Engineer: The target is a response regulator from Spirulina, possibly just one domain of it: MKRRILLIDDDADVRSVVKLCLEMSQDWFVQAASSGMEGCAIAAHHPFDAILLDVMMPDLDGIATLERLRQQPQTQTVPVIFLTAKDPTEYEVFQGYDVQGVLSKLIEPLQFAAQVATLLDWPL

The starting design is an 83-residue minibinder: QKRRRKTATERLELFRLSFRLARRAMRDGDDPPEAFFNTLDELLEEIEEVLEEDDDADDDIEEILKLLKRRYKRLKRAWRRRQ

Predicted starting complex, target first:
């Protein structure tokens, strides 16, 4: 089964690393958006199995983007994982948000797909 | 053989991008953990294994890899001094 993942992150290098490492290691399709607004527009017209969402973005940040995604019928129940530059000891600040978990924006290229799959309870 | 060469190129690009992210993190005072460098070491080994198995390995890829390995060793030394 081919998974479809939307990545929402304003950092072009993060977008490139995430897309490359996920598509190289798994038979997943990654579509990237460079802003929260672009991400919401894409997700309104295409189904996704998961969304990777940068927390710190200019204009519409990740918290605000999550709120919009939960108001859109097509993405109301799509699992979301936050990406953050914060140290893992600070991840508890994200407790209470409707996300499956939190991962580092410093992408570990050989482990990232497994980290995503573990949070989503996807088989590898 | 086209697939194996494309795979080496993709891994090399992934290594290059990951290296750039690590440099940016160190510049910003957010030093990567040792586990991140262990992962890059592993990726580098995978690249070398793919190139060894390809009898027609692209000389350009090997030269790029040689340059990246030199830069990577320097980054790791700088990182170790900060620990």
């Amino acid at each position: 089964m081919k998974r479809r993942i939307l990545l929402i992150d304003d950092d072009a290098d993060v977008r490139s690393v995430v897309k490359l490492c996920l598509e190289m290691s798994q038979d997943w399709f990654v579509q990237a958006a460079s802003s929260g607004m672009e991400g919401c527009a894409i997700a309104a017209h295409h189904p996704f199995d998961a969304i990777l969402l940068d927390v710190m973005m200019p204009d519409l940040d990740g918290i605000a983007t999550l709120e919009r995604l939960r108001q859109q019928p097509q993405t109301q129940t799509v699992p979301v994982i936050f990406l953050t530059a914060k140290d893992p000891t600070e991840y508890e600040v994200f407790q209470g948000y409707d996300v499956q978990g939190v991962l580092s924006k410093l992408i570990e290229p050989l482990q990232f797909a497994a980290q995503v799959a573990t949070l989503l309870d996807w088989p590898l | 053989q086209k697939r194996r060469r494309k795979t080496a190129t993709e891994r090399l690009e992934l290594f290059r991008l990951s290296f750039r992210l690590a440099r940016r993190a160190m510049r910003d005072g957010d030093d990567p953990p040792e586990a991140f460098f262990n992962t890059l070491d592993e990726l580098l080994e995978e690249i070398e294994e793919v190139l060894e198995e390809d009898d027609d390995a692209d000389d350009d890829i090997e030269e790029i890899l040689k340059l990246l390995k030199r830069r990577y060793k320097r980054l790791k030394r700088a990182w170790r001094r900060r620990q």

Where do they meet?

Analyst: The target offers a helical face bearing Asp13, Val17, Leu20, Cys21 and Met24, with Asp11 nearby, and a stretch from Lys105 to Gln111. The binder's first helix lies along that face, and its second covers Leu106 through Gln111. Every structure and effect on binding here is computed, not measured.

Engineer: Suppose the binder takes lysine 2 to asparagine and aspartate 30 to proline. What happens to binding?

Analyst: It would likely improve. Position 2 has no lasting target contact either way, while Pro30 newly brushes the target's Ala85. Proline may stiffen its binder loop, but so faint a contact explains little, and neither edit can be credited alone. Both carry forward, making this the reference, our best design so far.

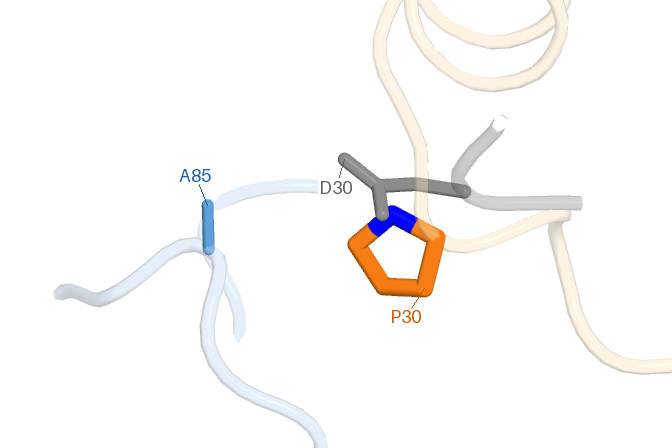
Aspartate 30 to proline near target Ala85, with the old side chain gray, the new one orange and target residues blue. Dashes in these pictures mark polar contacts in a single prediction; the description keeps to bonds found in a majority of the models.

Engineer: Where does a design with arginine 11 to glutamate, arginine 24 to methionine and proline 30 to threonine stand?

Analyst: Behind the reference in predicted binding. The binder's Arg24 forms salt bridges with the target's Asp11 and Asp13, which neutral methionine cannot keep. Glu11 only grazes the target's Met24, where arginine rested, and Thr30 leaves Ala85. The lost charge pairing is my main suspect.

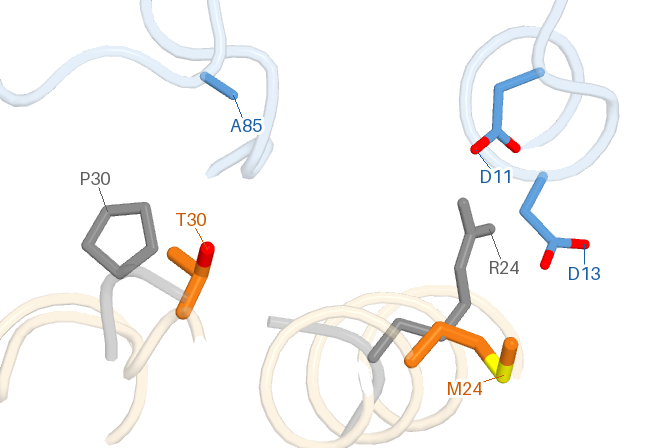
Arginine 24 to methionine and proline 30 to threonine, with target Asp11, Asp13 and Ala85.

Engineer: Is binding gained or reduced with leucine 14 to isoleucine and alanine 57 to threonine?

Analyst: Neither; it's predicted to stay about the same. Ile14 gives up the target's Val17 but keeps Leu20, Cys21, Met24 and Pro109, so this greasy patch seems to accept either isomer. Position 57 sits in a loop off the interface. The reference stays.

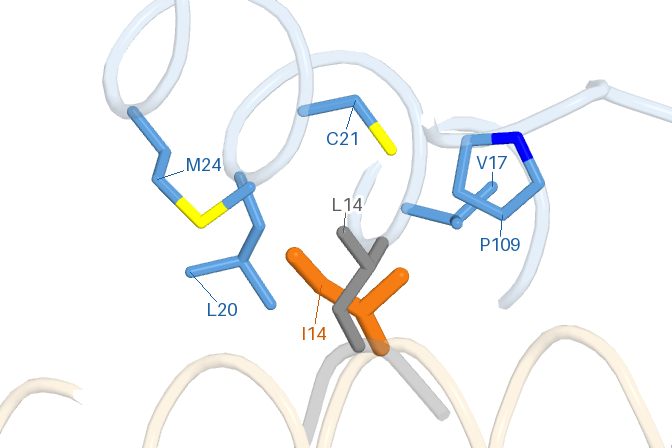
Leucine 14 to isoleucine among target Val17, Leu20, Cys21, Met24 and Pro109.

Engineer: True or false: glutamine 1 to serine with proline 33 to leucine changes binding very little.

Analyst: False; predicted binding deteriorates sharply. Position 1 makes no contact. Leu33 trades proline's light touch on the target's Leu106 for Asp87 and Pro88, while the binder's Phe36 loses Glu108 and its Leu40 loses Pro109. Perhaps proline's rigid ring helps position the second helix.

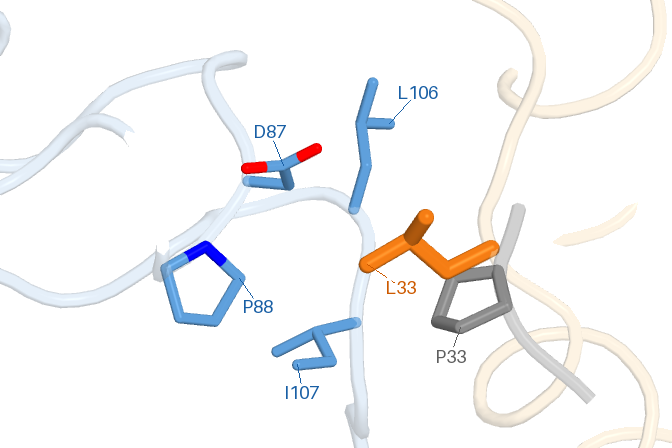
Proline 33 to leucine, with target Asp87, Pro88, Leu106 and Ile107.

Engineer: What would arginine 20 to leucine and alanine 25 to lysine do?

Analyst: Binding would probably weaken greatly, and no reliable complex emerges. Leucine cannot reproduce Arg20's salt bridge to the target's Asp13, and lysine puts a long, charged chain where alanine skims the target's Leu106. Either could be responsible.

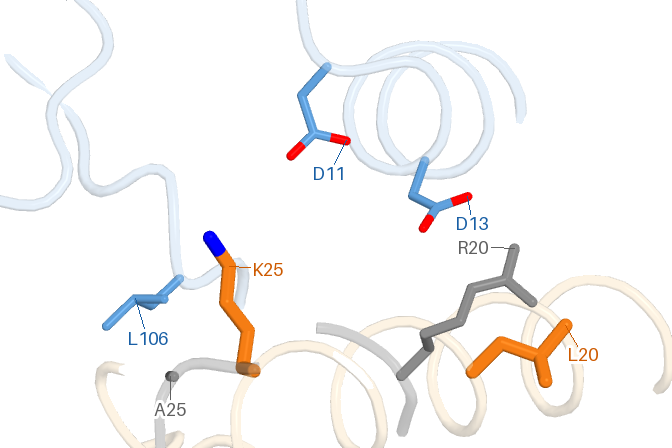
Alanine 25 to lysine and arginine 20 to leucine, with target Asp11, Asp13 and Leu106.

Engineer: How does a design with leucine 14 to isoleucine, arginine 20 to lysine and alanine 35 to aspartate compare?

Analyst: It's expected to be level with the reference. Lys20 preserves the salt bridge to the target's Asp13, suggesting that either positive side chain serves. Ile14 again lets go of Val17, and Asp35 just reaches the target's Glu108. None is kept.

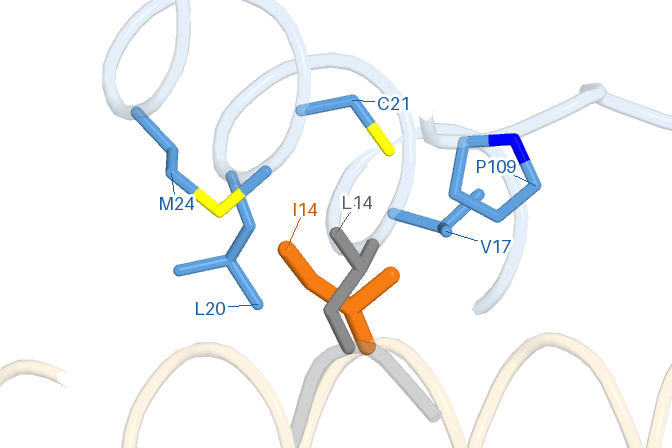
Leucine 14 to isoleucine, with target Val17, Leu20, Cys21, Met24 and Pro109.

Engineer: Do leucine 14 to isoleucine, serine 18 to phenylalanine and aspartate 41 to glutamate gain or reduce binding?

Analyst: They reduce predicted binding heavily, leaving the binder without a trustworthy placement. Ile14 has been tolerated, and Asp41 has no target partner, so suspicion falls on Phe18. Serine lies just against the target's Val17 and Pro109, where a ring may be too bulky.

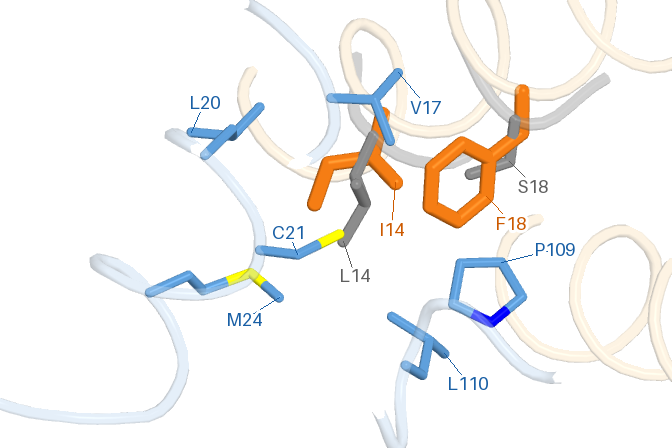
Leucine 14 to isoleucine and serine 18 to phenylalanine, near target Val17, Cys21 and Pro109.

Engineer: True or false: binding hardly moves with arginine 20 to glutamate, threonine 39 to valine and leucine 43 to glutamine.

Analyst: False; it's predicted to fall steeply, with no dependable pose. Glu20 would face the like-charged Asp13 of the target. Beside the target's Pro109 and Leu110, Val39 removes a hydroxyl and Gln43 turns a hydrophobic contact polar. Their effects can't be separated.

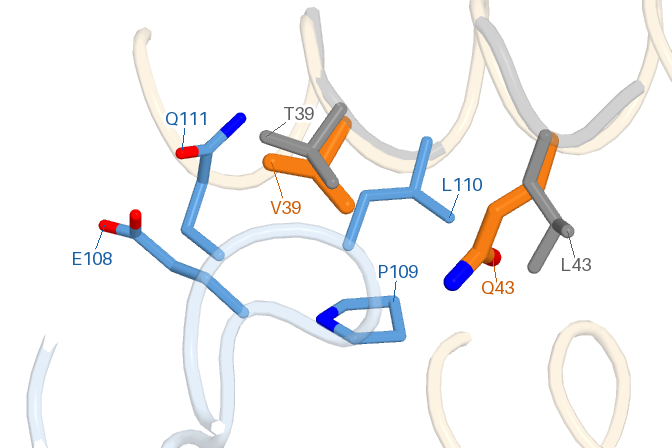
Threonine 39 to valine and leucine 43 to glutamine, laid onto the reference's pose beside target Glu108, Pro109, Leu110 and Gln111.

Engineer: Suppose we introduce leucine 21 to phenylalanine and threonine 39 to isoleucine.

Analyst: Binding would likely be much weaker, and the docking becomes uncertain. Leu21 fits against the target's Asp13 and Val17, and Thr39 against Pro109 and Leu110. Both replacements are larger, so crowding is plausible, and position 39 again loses its hydroxyl.

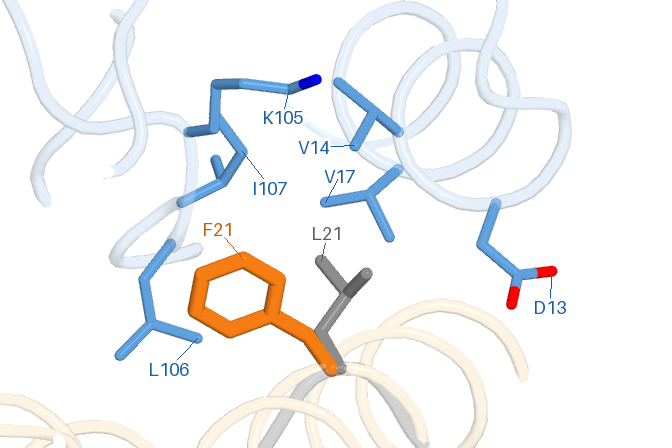
Leucine 21 to phenylalanine, laid onto the reference's pose near target Asp13, Val14, Val17 and Leu106.

Engineer: Where do glutamate 13 to glutamine and leucine 40 to arginine leave us?

Analyst: Far behind the reference, by prediction, with no credible arrangement of the chains. The binder's Glu13 leans on the target's Leu20, which the similarly shaped glutamine could presumably do too. The likelier trouble is arginine's charge where Leu40 meets the target's nonpolar Pro109.

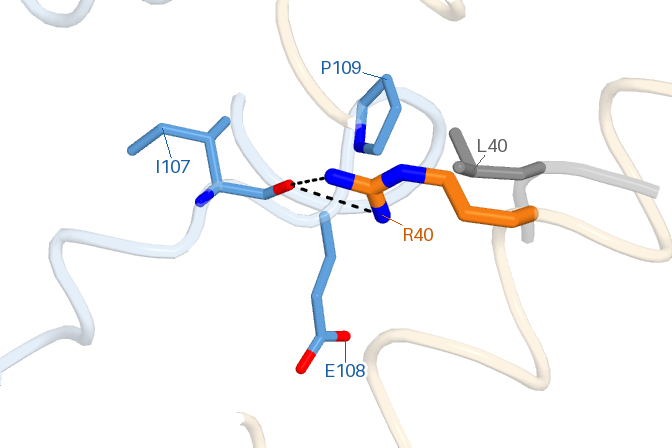
Leucine 40 to arginine, with target Ile107, Glu108 and Pro109.

Engineer: Is binding gained or reduced with leucine 17 to isoleucine, serine 18 to methionine and leucine 43 to tryptophan?

Analyst: Greatly reduced in the model, which finds no convincing pose. Ile17 changes the shape lying against the target's Ser16 and Val17. Met18 and Trp43 both add bulk near the target's Pro109, so I suspect overfilling, without knowing which edit matters most.

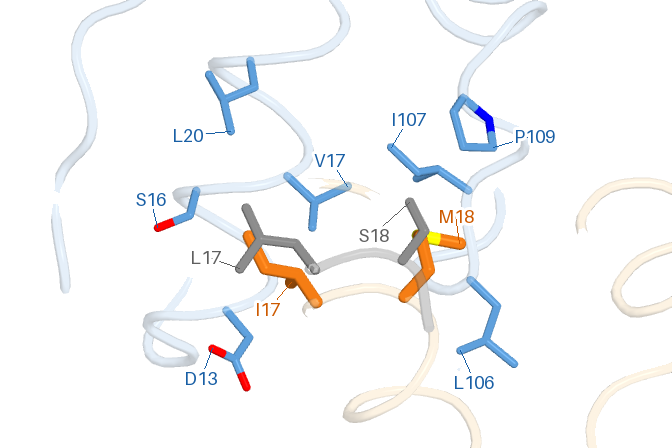
Leucine 17 to isoleucine and serine 18 to methionine, near target Ser16, Val17 and Pro109.

Engineer: True or false: arginine 20 to histidine with glutamate 42 to glutamine makes little difference.

Analyst: False; computed binding deteriorates. Gln42 still rests on the target's Leu110. His20 stays against Asp13, but a hydrogen bond replaces the salt bridge. Histidine is mostly neutral, so this fits a preference for positive charge there.

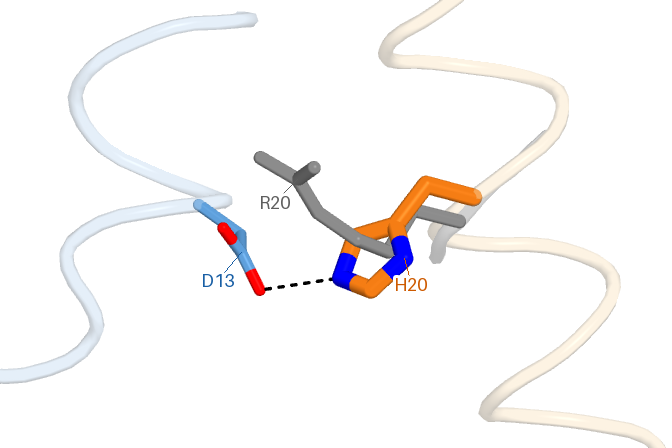
Arginine 20 to histidine beside target Asp13.

Engineer: What would happen with alanine 22 to leucine, threonine 39 to serine and alanine 57 to valine?

Analyst: Binding would probably strengthen. Thr39 lies against the target's Pro109 and Leu110 in the reference; Ser39 meets Glu108 and Pro109 and hydrogen-bonds to Gln111 and the backbone of Leu110. The binder's Glu42 also bonds to Gln111, and its Ala25 settles onto Leu106. Leu22 only skims Leu106, as alanine did, and Val57 makes no contact. Shedding threonine's methyl may let the hydroxyl sit better, though that edit isn't isolated. All three carry into the new reference.

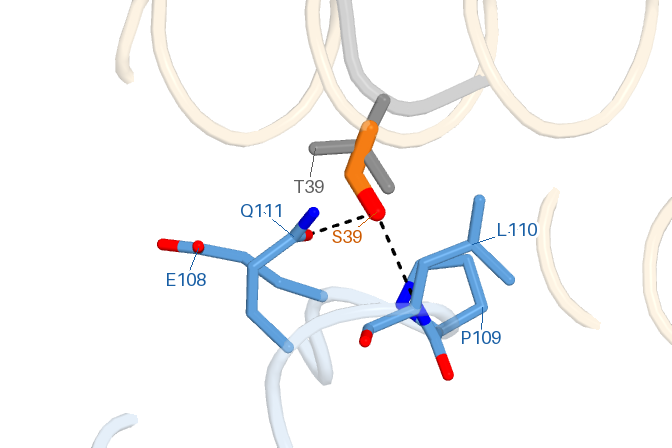
Threonine 39 to serine, with target Glu108, Pro109, Leu110 and Gln111.

Engineer: Where does a design with arginine 11 to tyrosine, arginine 20 to lysine and glutamate 46 to isoleucine stand?

Analyst: About level with the reference in the prediction. Tyr11 keeps the target's Met24, Lys20 the bridge to Asp13, and Ile46 the contact with Leu110. Greasier side chains at 11 and 46 bring no evident benefit, and we keep the reference.

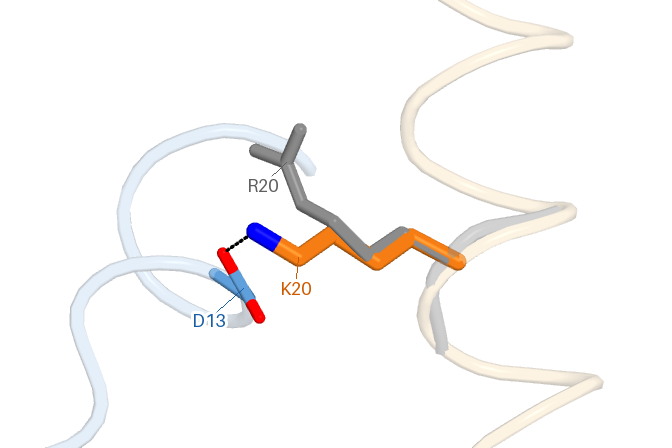
Arginine 20 to lysine beside target Asp13.

Engineer: Gained or reduced with arginine 3 to valine, alanine 35 to aspartate and leucine 67 to valine?

Analyst: Neither; expected binding is essentially unchanged. Positions 3 and 67 are off the interface. Asp35 brings a negative charge close to the target's Glu108, with no apparent penalty, perhaps because water screens it. These edits are dropped.

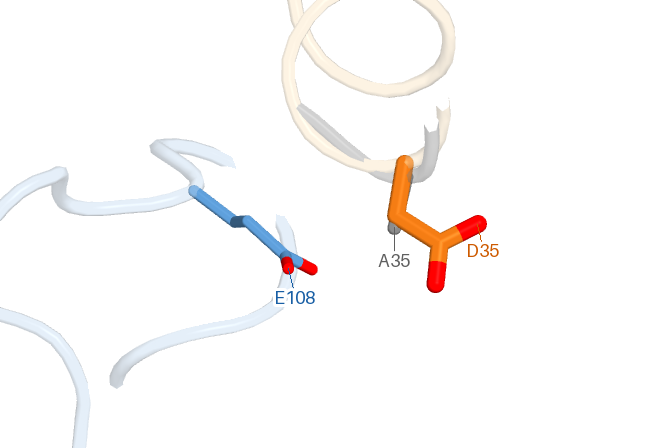
Alanine 35 to aspartate near target Glu108.

Engineer: True or false: serine 18 to phenylalanine, leucine 22 to alanine and alanine 25 to leucine barely alter binding.

Analyst: False; modelled binding drops a long way. Phe18 presses against the target's Val17, Cys21, Ile107 and Pro109, but the binder's Leu14 loses Pro109, its Pro32 loses Leu106, and its Ser39 loses the backbone hydrogen bond. Ala22 no longer reaches Leu106, while Leu25 stays on it. The added bulk may gain local contacts by displacing its neighbours.

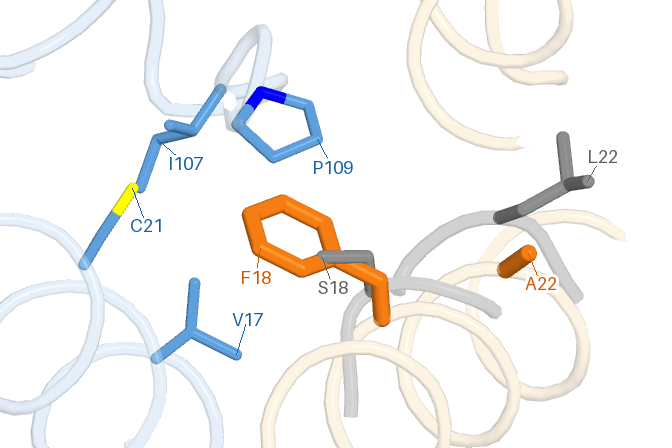
Serine 18 to phenylalanine and leucine 22 to alanine, with target Val17, Cys21, Ile107 and Pro109.

Engineer: Suppose the edits are leucine 21 to phenylalanine, proline 33 to phenylalanine and phenylalanine 36 to glycine.

Analyst: Binding would likely weaken severely. Phe21 shifts from the target's Asp13 and Val17 to Val14, Lys105 and Leu106, and Phe33 reaches Asp87, Pro88 and Leu106. Gly36 gives up the ring covering Leu106 and Ile107, and the binder's Ala25 and Pro32 also lose Leu106. The new rings apparently can't make up for that, and glycine may loosen the helix.

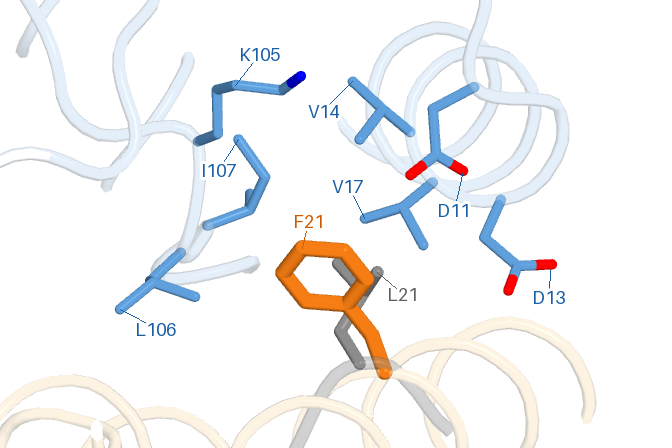
Leucine 21 to phenylalanine, near target Asp13, Val14, Val17, Lys105 and Leu106.

Engineer: How do arginine 3 to alanine and leucine 17 to alanine compare?

Analyst: They're predicted to be level with the reference, which stands. Position 3 has no partner. Leu17 rests on the target's Ser16, whereas Ala17 lightly touches Asp13, Ser16 and Val17, and the binder's Leu14 picks up Val17. A large side chain at 17 seems dispensable.

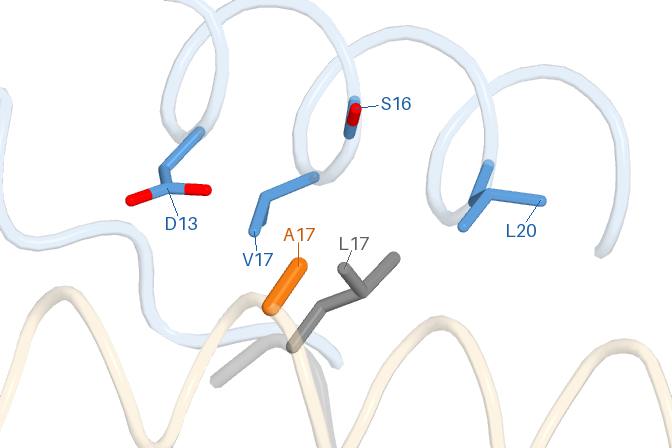
Leucine 17 to alanine, with target Asp13, Ser16, Val17 and Leu20.

Engineer: Which design is best overall?

Analyst: The one carrying lysine 2 to asparagine, alanine 22 to leucine, aspartate 30 to proline, threonine 39 to serine and alanine 57 to valine. Its interface is modelled with confidence, and its predicted binding is far better than the start's: QNRRRKTATERLELFRLSFRLLRRAMRDGPDPPEAFFNSLDELLEEIEEVLEEDDDVDDDIEEILKLLKRRYKRLKRAWRRRQ

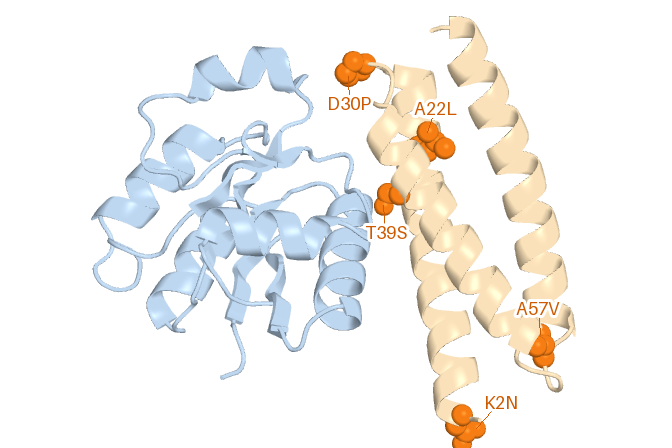
The whole final complex, target pale blue and binder pale orange, with side chains that differ from the start as orange spheres.

Engineer: So what does this target want from a binder?

Analyst: The predictions favor positive charge facing its Asp11 and Asp13: arginine or lysine at binder position 20, and arginine at 24. They favor hydrophobic cover from leucine or isoleucine at 14 on the patch around the target's Leu20 and Met24, Leu21 on Val17, Phe36 on Leu106 and Ile107, and Leu40 and Leu43 around Pro109. At 39 they favor a small hydroxyl side chain, with serine reaching Gln111 and the Leu110 backbone. Binder positions 11, 17, 35 and 46 look more forgiving.

Most edits came in groups, so the cautions are inferences. The predictions disfavor extra bulk at binder positions 18, 21 and 25, losing positive charge at 20 or 24, replacing Pro33 or Phe36, valine or isoleucine at 39, arginine at 40, and polar or oversized side chains at 43.